User: How does this 94-residue minibinder sit on its target, a DUF4214 domain-containing protein from Klebsiella?

Target: MRYDIKEKYLKIHLIKTTYKTLLGRPADSDGLKNYLNAIANKSLAESAELLNSSLMHSDEFIAFTKSRMSSDKFSYTPQALRKVRTSS

Starting design: MKKEEEEEEKEIEKELDKIYDILTKLSPLLEEFFEKIKKSKLSPEEKYEKLRKKLIKYNAIMQELFIEAFMKGLDSEEIIDFKEKSLKKIFKEL

Modelled complex:
Amino acid sequence: MRYDIKEKYLKIHLIKTTYKTLLGRPADSDGLKNYLNAIANKSLAESAELLNSSLMHSDEFIAFTKSRMSSDKFSYTPQALRKVRTSS
Amino acid sequence: MKKEEEEEEKEIEKELDKIYDILTKLSPLLEEFFEKIKKSKLSPEEKYEKLRKKLIKYNAIMQELFIEAFMKGLDSEEIIDFKEKSLKKIFKEL
Repeated sequence: MRYDIKEKYLKIHLIKTTYKTLLGRPADSDGLKNYLNAIANKSLAESAELLNSSLMHSDEFIAFTKSRMSSDKFSYTPQALRKVRTSS
Repeated sequence: MKKEEEEEEKEIEKELDKIYDILTKLSPLLEEFFEKIKKSKLSPEEKYEKLRKKLIKYNAIMQELFIEAFMKGLDSEEIIDFKEKSLKKIFKEL
């Protein structure tokens, strides 16, 4: 019944939900750990915003979205693929 | 004492897993939308933009409903009803 435990598990499942809805797959352990660290000190609203912005601009989201639309395996080069994503 | 905290944590996780399973269950409406776009005469870029816009709306609604369902203690019927109503609105138009 602790508030911080509820929020922790809400954030874990927020990550899982965002992966499933945007990428069509379960979150992997590395993705969970990385995003949980990134949102640890954020509100739920800020966490959702960070997850959405990060994942919908990701190479994986773009590639997955394109592959679902096309039986022809259209290749395309989004802006994100031409630039190295650096965040350290 | 430790057991009680572990049981509370497991109950929270069980409730969240239940909500997750309901919300992320593959929807026929979403699959129908994918097929409609796939079969359309739209250009590859138009197909991408339409799916991208719908997936963003879909994700935002699932996130909001997930938080609301847990915080308000919605039961499974309430969650399913909200999900179905929201998806019908999102996917009513191509």

Expert: The structures and binding effects described here are all computed, not measured. The binder's first helix runs past target Tyr9, His13 and Thr17 toward Arg68 and Met69. Its second helix returns past target Thr65, Phe61 and Thr21 to Leu10, with binder Asn59 and Gln63 hydrogen-bonding to target Asn52. This design is the initial reference, meaning the best so far, on which each candidate is built.

User: Would Leu51Tyr with Ala69Tyr tighten or loosen the grip on the target?

Expert: Tighten it, by prediction, so this becomes the reference. Binder Tyr51 keeps leucine's contacts with target Thr65 and Met69 and adds packing and a hydrogen bond to Arg68. Binder position 69 has no steady contact before or after. The pose also shifts, pairing binder Glu13 with target Arg85, so neither substitution can take sole credit.

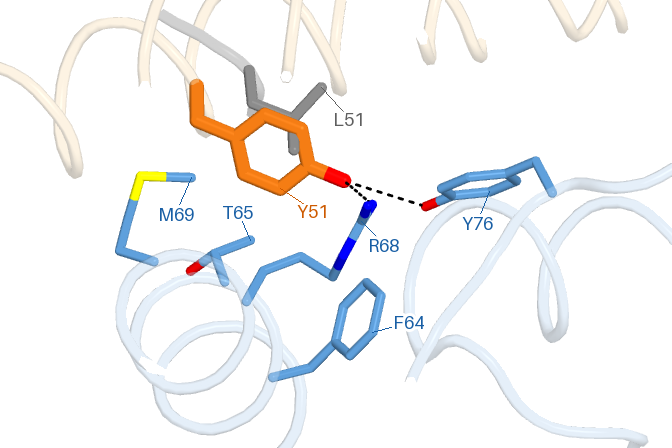
Leu51Tyr, with the old side chain gray, the new one orange, and target residues including Thr65, Arg68 and Met69 blue. Only one of the repeated predictions is pictured each time, with dashes for its possible hydrogen bonds; the text follows the consensus of the predictions, so the two can differ.

User: Is Lys47Phe a neutral change as far as binding goes?

Expert: No, it's predicted to be highly detrimental. Binder Lys47, on the second helix, rests against target Met69. With phenylalanine there, the binder cannot be placed reliably, so contacts offer no explanation.

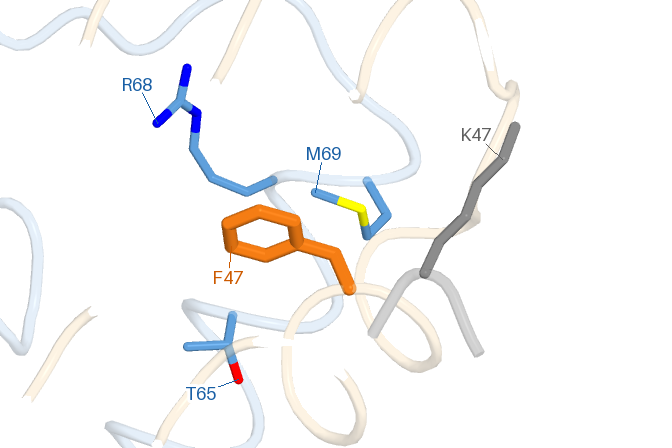
Lys47Phe laid onto the earlier pose, near target Thr65, Arg68 and Met69.

User: Does Glu5Ala with Leu16Gln compromise binding relative to the reference?

Expert: Yes, predicted binding suffers badly. Binder Ala5 loses glutamate's salt bridge to target Arg2, while binder Gln16 still touches target His13, and the pose shifts. Either the lost charge pair or a polar amide in a packing position could be responsible.

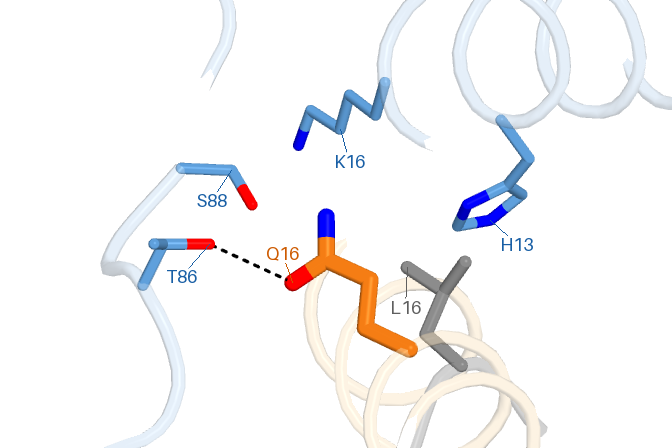
Leu16Gln near target His13 and Lys16, with the old binder laid onto the new pose.

User: Do Asp21Gln, Glu31Trp and Tyr48Met together do anything to binding at all?

Expert: Yes, they weaken it greatly in the model. Binder Trp31 lies along target Tyr76, Thr77, Pro78 and Leu81, but gives up glutamate's salt bridge to target Arg68 and hydrogen bond to the Tyr76 backbone. Binder Met48 keeps tyrosine's partners, and position 21 stays unengaged. The added packing may be a poor trade for those polar links.

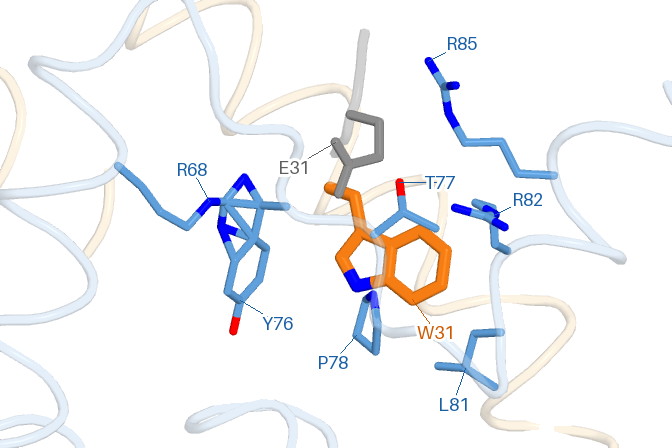
Glu31Trp beside target Arg68, Tyr76, Pro78 and Leu81.

User: Does the Ile56Leu candidate still hold onto the target as well as before?

Expert: No, it's expected to hold on far less well. Binder Ile56 touches both target Met56 and Phe61, whereas leucine reaches only the methionine. The two side chains are equal in size, so branching probably matters at this hydrophobic patch.

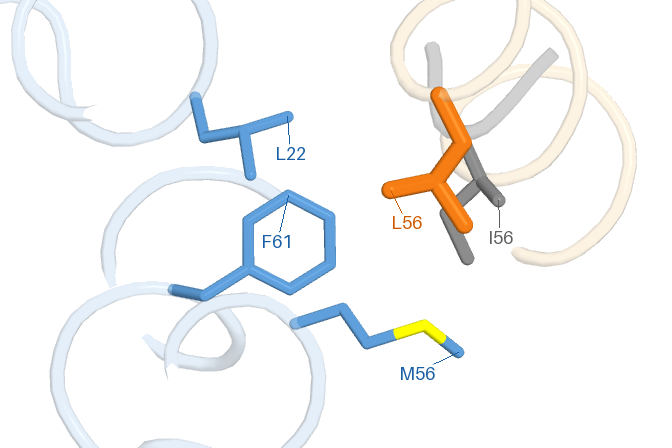
Ile56Leu beside target Leu22, Met56 and Phe61.

User: Would Leu30Asn tighten or loosen the grip?

Expert: Loosen it considerably, the prediction says. Binder Leu30, on the first helix, leans on Tyr76 in a target loop. Asparagine makes no lasting contact, plausibly because a polar amide is a poorer partner for that ring.

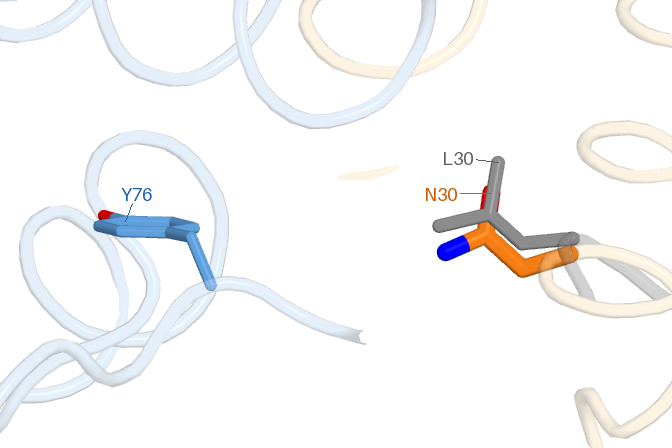
Leu30Asn beside target Tyr76.

User: Is the combination of Phe34Tyr, Leu55Ala and Phe70Tyr neutral?

Expert: No, it's computed to be very detrimental. In the reference, binder Phe34 meets target Arg68 and Met69, binder Leu55 meets target Thr21 and Leu22, and binder Phe70 meets target Lys6 and Leu10. The candidate has no trustworthy pose. Alanine might leave a gap mid-interface, but no single substitution can be blamed.

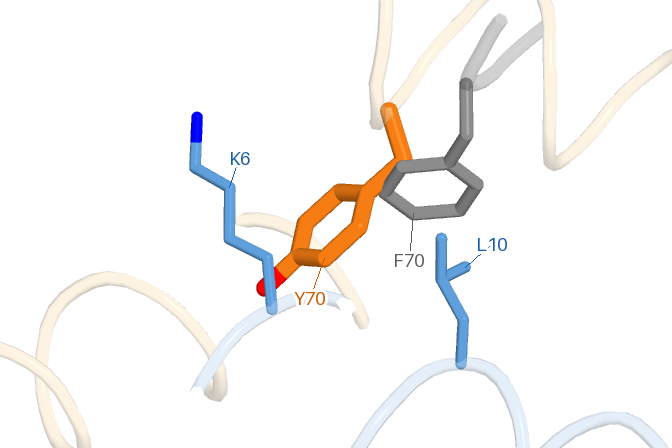
Phe70Tyr with target Lys6 and Leu10.

User: Does Phe34Arg compromise binding relative to the reference?

Expert: No, it's a predicted improvement, and it is carried forward. Binder Arg34 preserves the packing against target Arg68 and Met69 while hydrogen-bonding to the backbone of target Arg68, Ser71 and Lys73. Its long stem seems to stand in for the ring, and the new bonds apparently outweigh the nearby positive charge of target Arg68.

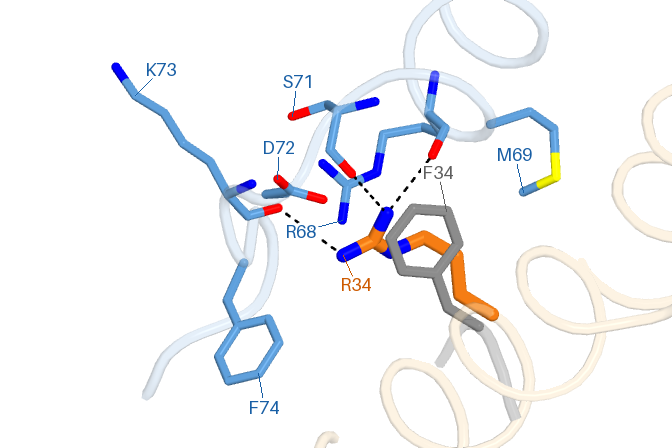
Phe34Arg among target Arg68, Met69, Ser71 and Lys73.

User: Does Phe66Leu do anything to binding at all?

Expert: Yes, it weakens modelled binding. Binder Phe66, on the second helix, spans target His13 and Thr17, while leucine touches His13 and Leu14. The larger, flat ring probably covers this face of the target helix better.

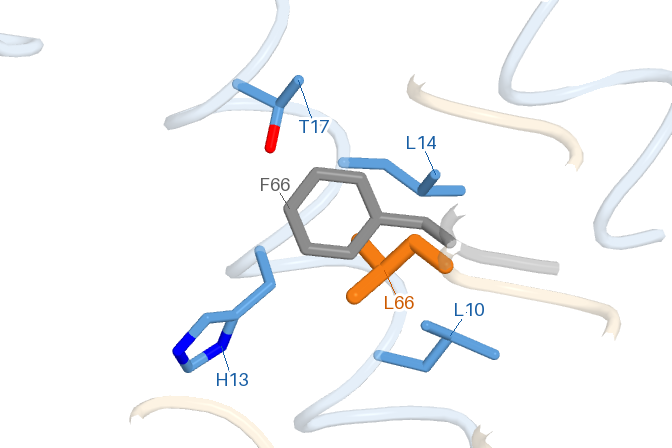
Phe66Leu facing target Leu10, His13, Leu14 and Thr17.

User: Does the Ile56Val candidate hold on as well as the reference?

Expert: No, its predicted hold is weaker. Valine retains target Met56 but misses Phe61, just as leucine does. Keeping isoleucine's branching without its length appears insufficient.

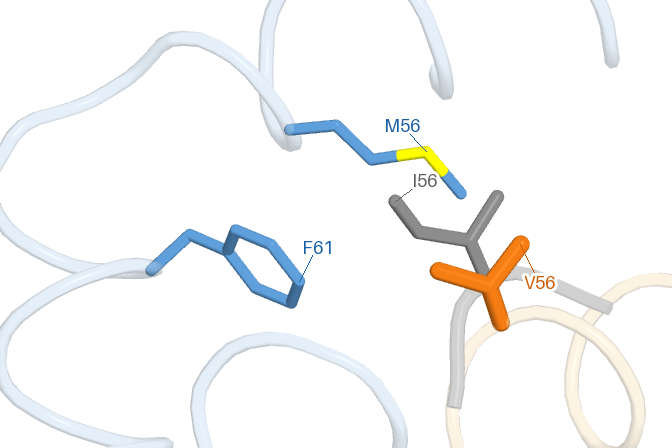
Ile56Val beside target Met56 and Phe61.

User: Would Tyr20Gln tighten or loosen the grip?

Expert: Loosen it, according to the model. Binder Tyr20 hydrogen-bonds to target His13 and nestles against it, Thr17, Val84 and Arg85. Glutamine only grazes target Thr17, suggesting that the ring is what bridges these two stretches of the target.

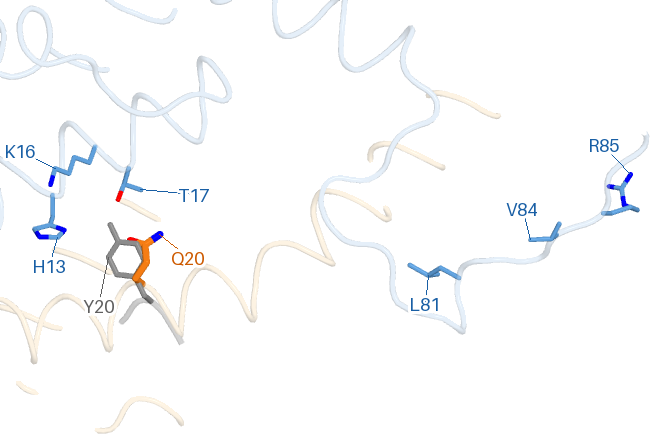
Tyr20Gln among target His13, Thr17, Val84 and Arg85.

User: Are Glu31Thr, Lys38Leu and Gln63Ile together a neutral change?

Expert: No, they're predicted to do severe harm. Binder Thr31 loses glutamate's contacts altogether. Binder Leu38 still touches target Met69 but drops the salt bridge to Asp72 and the bond to the Ser71 backbone. Binder Ile63 keeps its packing but cannot hydrogen-bond to target Thr18 and Asn52. Each removes polar links, and their shares cannot be separated.

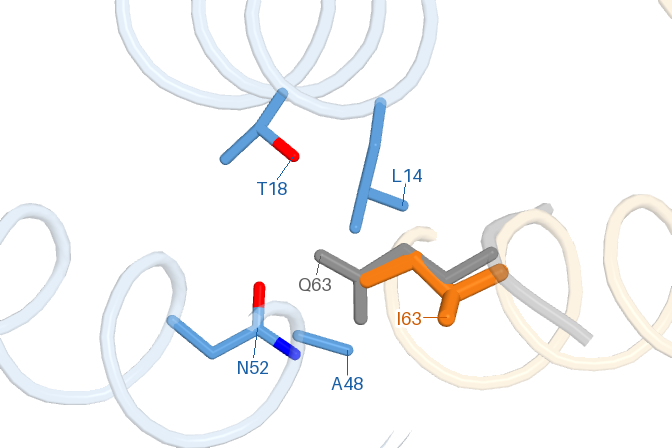
Gln63Ile among target Leu14, Thr18, Ala48 and Asn52.

User: Does Glu31Arg compromise binding?

Expert: Yes, heavily, in the prediction. Binder Glu31 pairs with target Arg68 and bonds to the Tyr76 backbone, whereas arginine retains only a contact with target Phe74. Together with the tryptophan and threonine candidates, this single substitution suggests that the site needs a carboxylate.

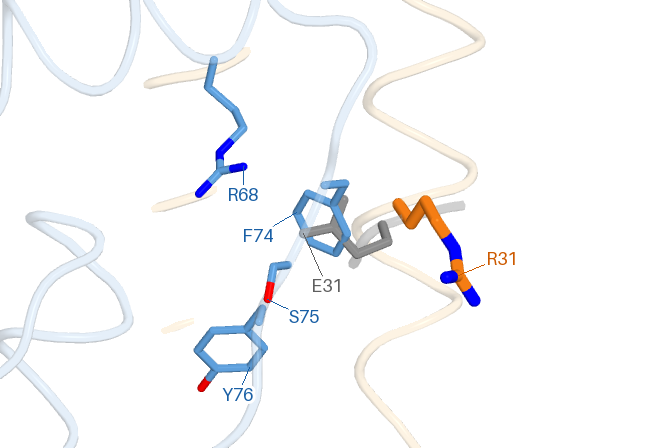
Glu31Arg near target Arg68, Phe74 and Tyr76.

User: Does Lys38Val affect binding at all?

Expert: Yes, it's expected to weaken it. Valine still meets target Met69, but lysine's links to target Ser71 and Asp72 disappear. A short, uncharged side chain seems unable to secure that loop.

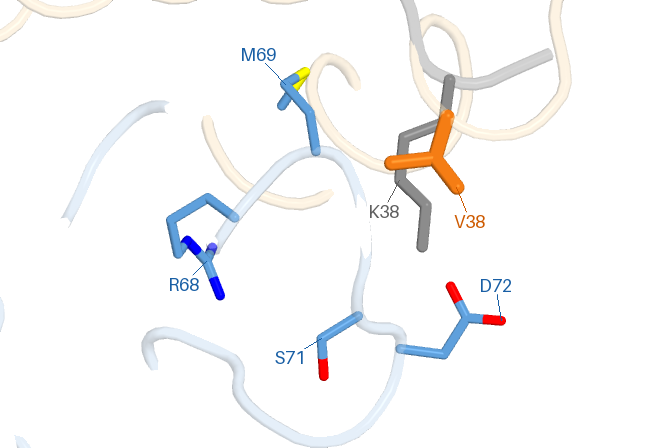
Lys38Val near target Met69, Ser71 and Asp72.

User: With Glu8His, Glu13Asp and Asp17Ser, does the binder still hold on as well?

Expert: No, less well, as modelled. Binder Glu13 and Asp17 both form salt bridges with target Arg85. The shorter Asp13 bonds to target Tyr9 instead, and binder Ser17 finds no steady partner. Binder His8 also loses glutamate's contact with target Ile5. Losing the charge pairs is a plausible cause, though not an isolated one.

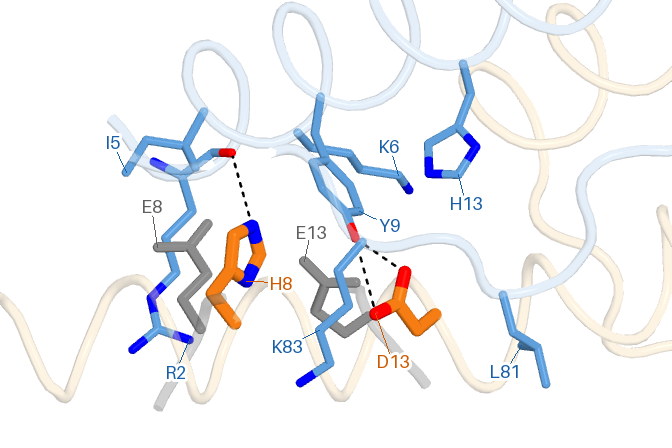
Glu13Asp and Glu8His near target Ile5, Lys6 and Tyr9.

User: Would Leu16Ile, Arg52Gln and Phe70Tyr tighten or loosen the grip?

Expert: Tighten it, by prediction, and all three enter the reference. Binder Ile16 adds target Leu10 to its packing. Binder Gln52 lets go of target Ile62 but keeps Phe61 and the hydrogen bond to Thr65, while removing a positive charge near target Lys66. Binder Tyr70 trades a backbone hydrogen bond with target Lys6 for a bond to Asp4, and also reaches target Glu7 and Leu44. Any of these could help, and Phe70Tyr is evidently tolerated in this company.

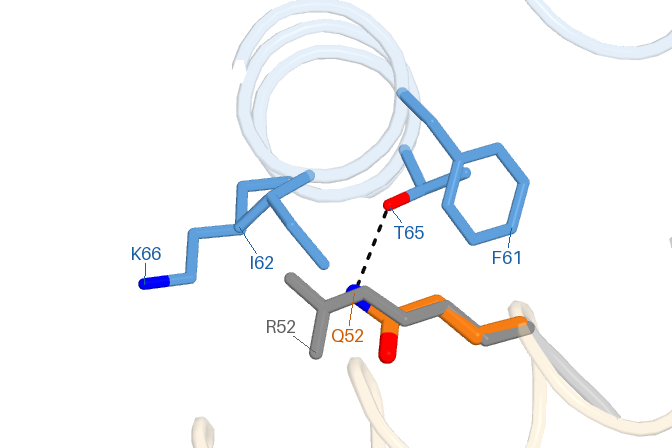
Arg52Gln beside target Phe61, Ile62, Thr65 and Lys66.

User: Is Pro44Lys with Tyr48Leu neutral for binding?

Expert: No, the computed effect is detrimental. Binder Tyr48 lies against target Lys66 and Met69, while leucine touches Thr65 and Lys66. Binder position 44 has no steady contact either way. Reduced cover of target Met69 may matter, as may losing a proline near the start of the binder's second helix.

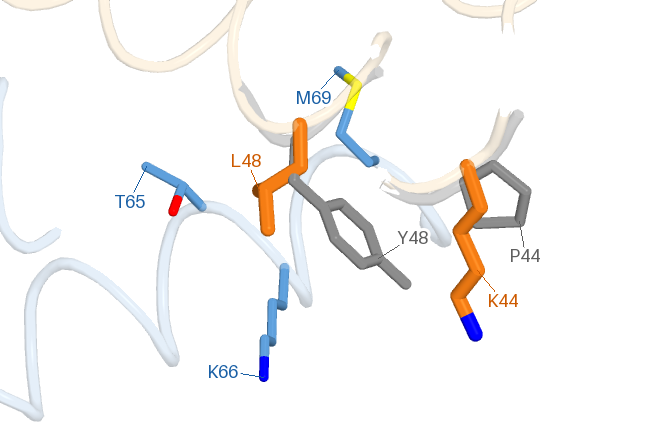
Tyr48Leu and Pro44Lys with target Thr65, Lys66 and Met69.

User: Does Lys38Leu with Phe66Leu compromise binding relative to the reference?

Expert: Yes, predicted binding falls sharply. Binder Leu38 touches target Met69 and Ser71 but forfeits the Ser71 hydrogen bond and Asp72 salt bridge. Binder Leu66 again misses target Thr17. Both losses echo the single substitutions at these positions, so both probably contribute.

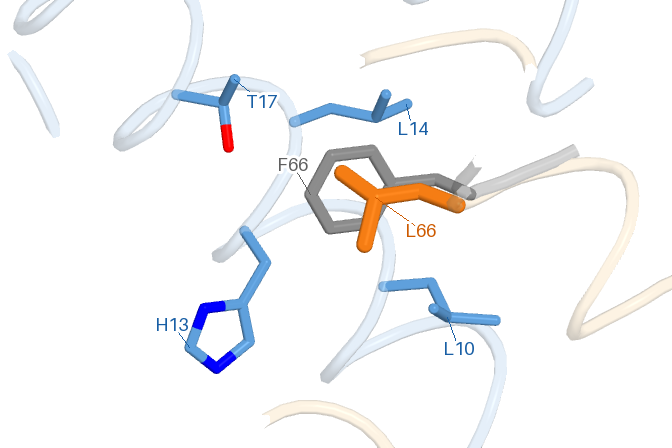
Phe66Leu against target Leu10, His13, Leu14 and Thr17.

User: Do Ile37Leu, Ala60Lys and Phe66Leu do anything to binding?

Expert: Yes, they're predicted to weaken it greatly. Binder Leu37 keeps isoleucine's contact with target Met69, and binder Lys60 just brushes target Asn52, where alanine has no contact. Binder Leu66 loses target Thr17 once more, but these local changes don't clearly explain so large a drop.

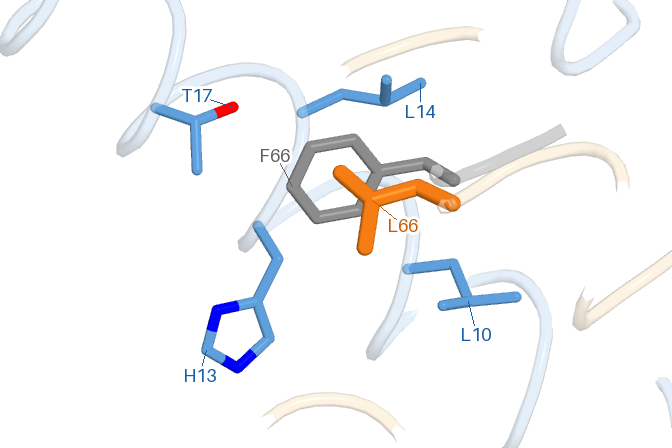
Phe66Leu alongside target Leu10, His13, Leu14 and Thr17.

User: Which design comes out best overall?

Expert: The one carrying Leu16Ile, Phe34Arg, Leu51Tyr, Arg52Gln, Ala69Tyr and Phe70Tyr. It is predicted to bind far better than the starting design, with a confidently modelled interface.

Final design: MKKEEEEEEKEIEKEIDKIYDILTKLSPLLEEFREKIKKSKLSPEEKYEKYQKKLIKYNAIMQELFIEYYMKGLDSEEIIDFKEKSLKKIFKEL

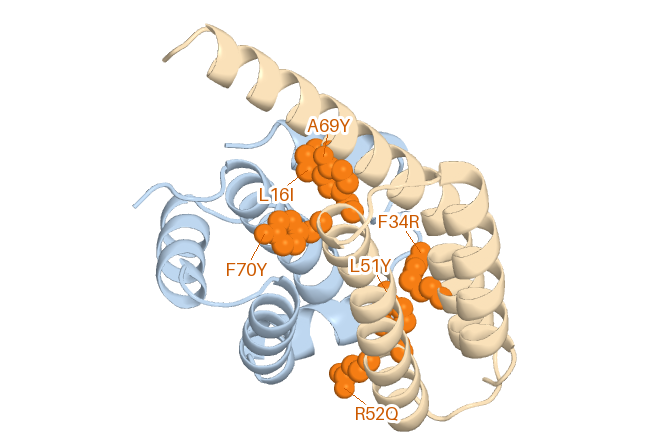
The whole final complex, with the target pale blue, the binder pale orange, and side chains that differ from the start as orange spheres.

User: What does this target want from a binder?

Expert: Around target Arg68 and the loop that follows, the predictions favor charged side chains that can also bond to backbone: binder Glu31, Arg34 and Lys38. They favor aromatic rings at binder positions 20 and 66, against target His13 and Thr17, and well-fitted hydrophobic residues elsewhere: binder Leu30 on target Tyr76, and binder Ile56 across target Met56 and Phe61.

With less certainty, because the substitutions come in groups, they favor binder Glu13 and Asp17 facing target Arg85, nonpolar residues at binder positions 16 and 55, glutamine at 52 and 63, and tyrosine at 51 and 70. They argue against reversing the charge at binder position 31, replacing the rings at 20 and 66 with smaller groups, or trading salt bridges and hydrogen bonds for packing alone. Even conservative swaps at binder position 56 are predicted to cost binding.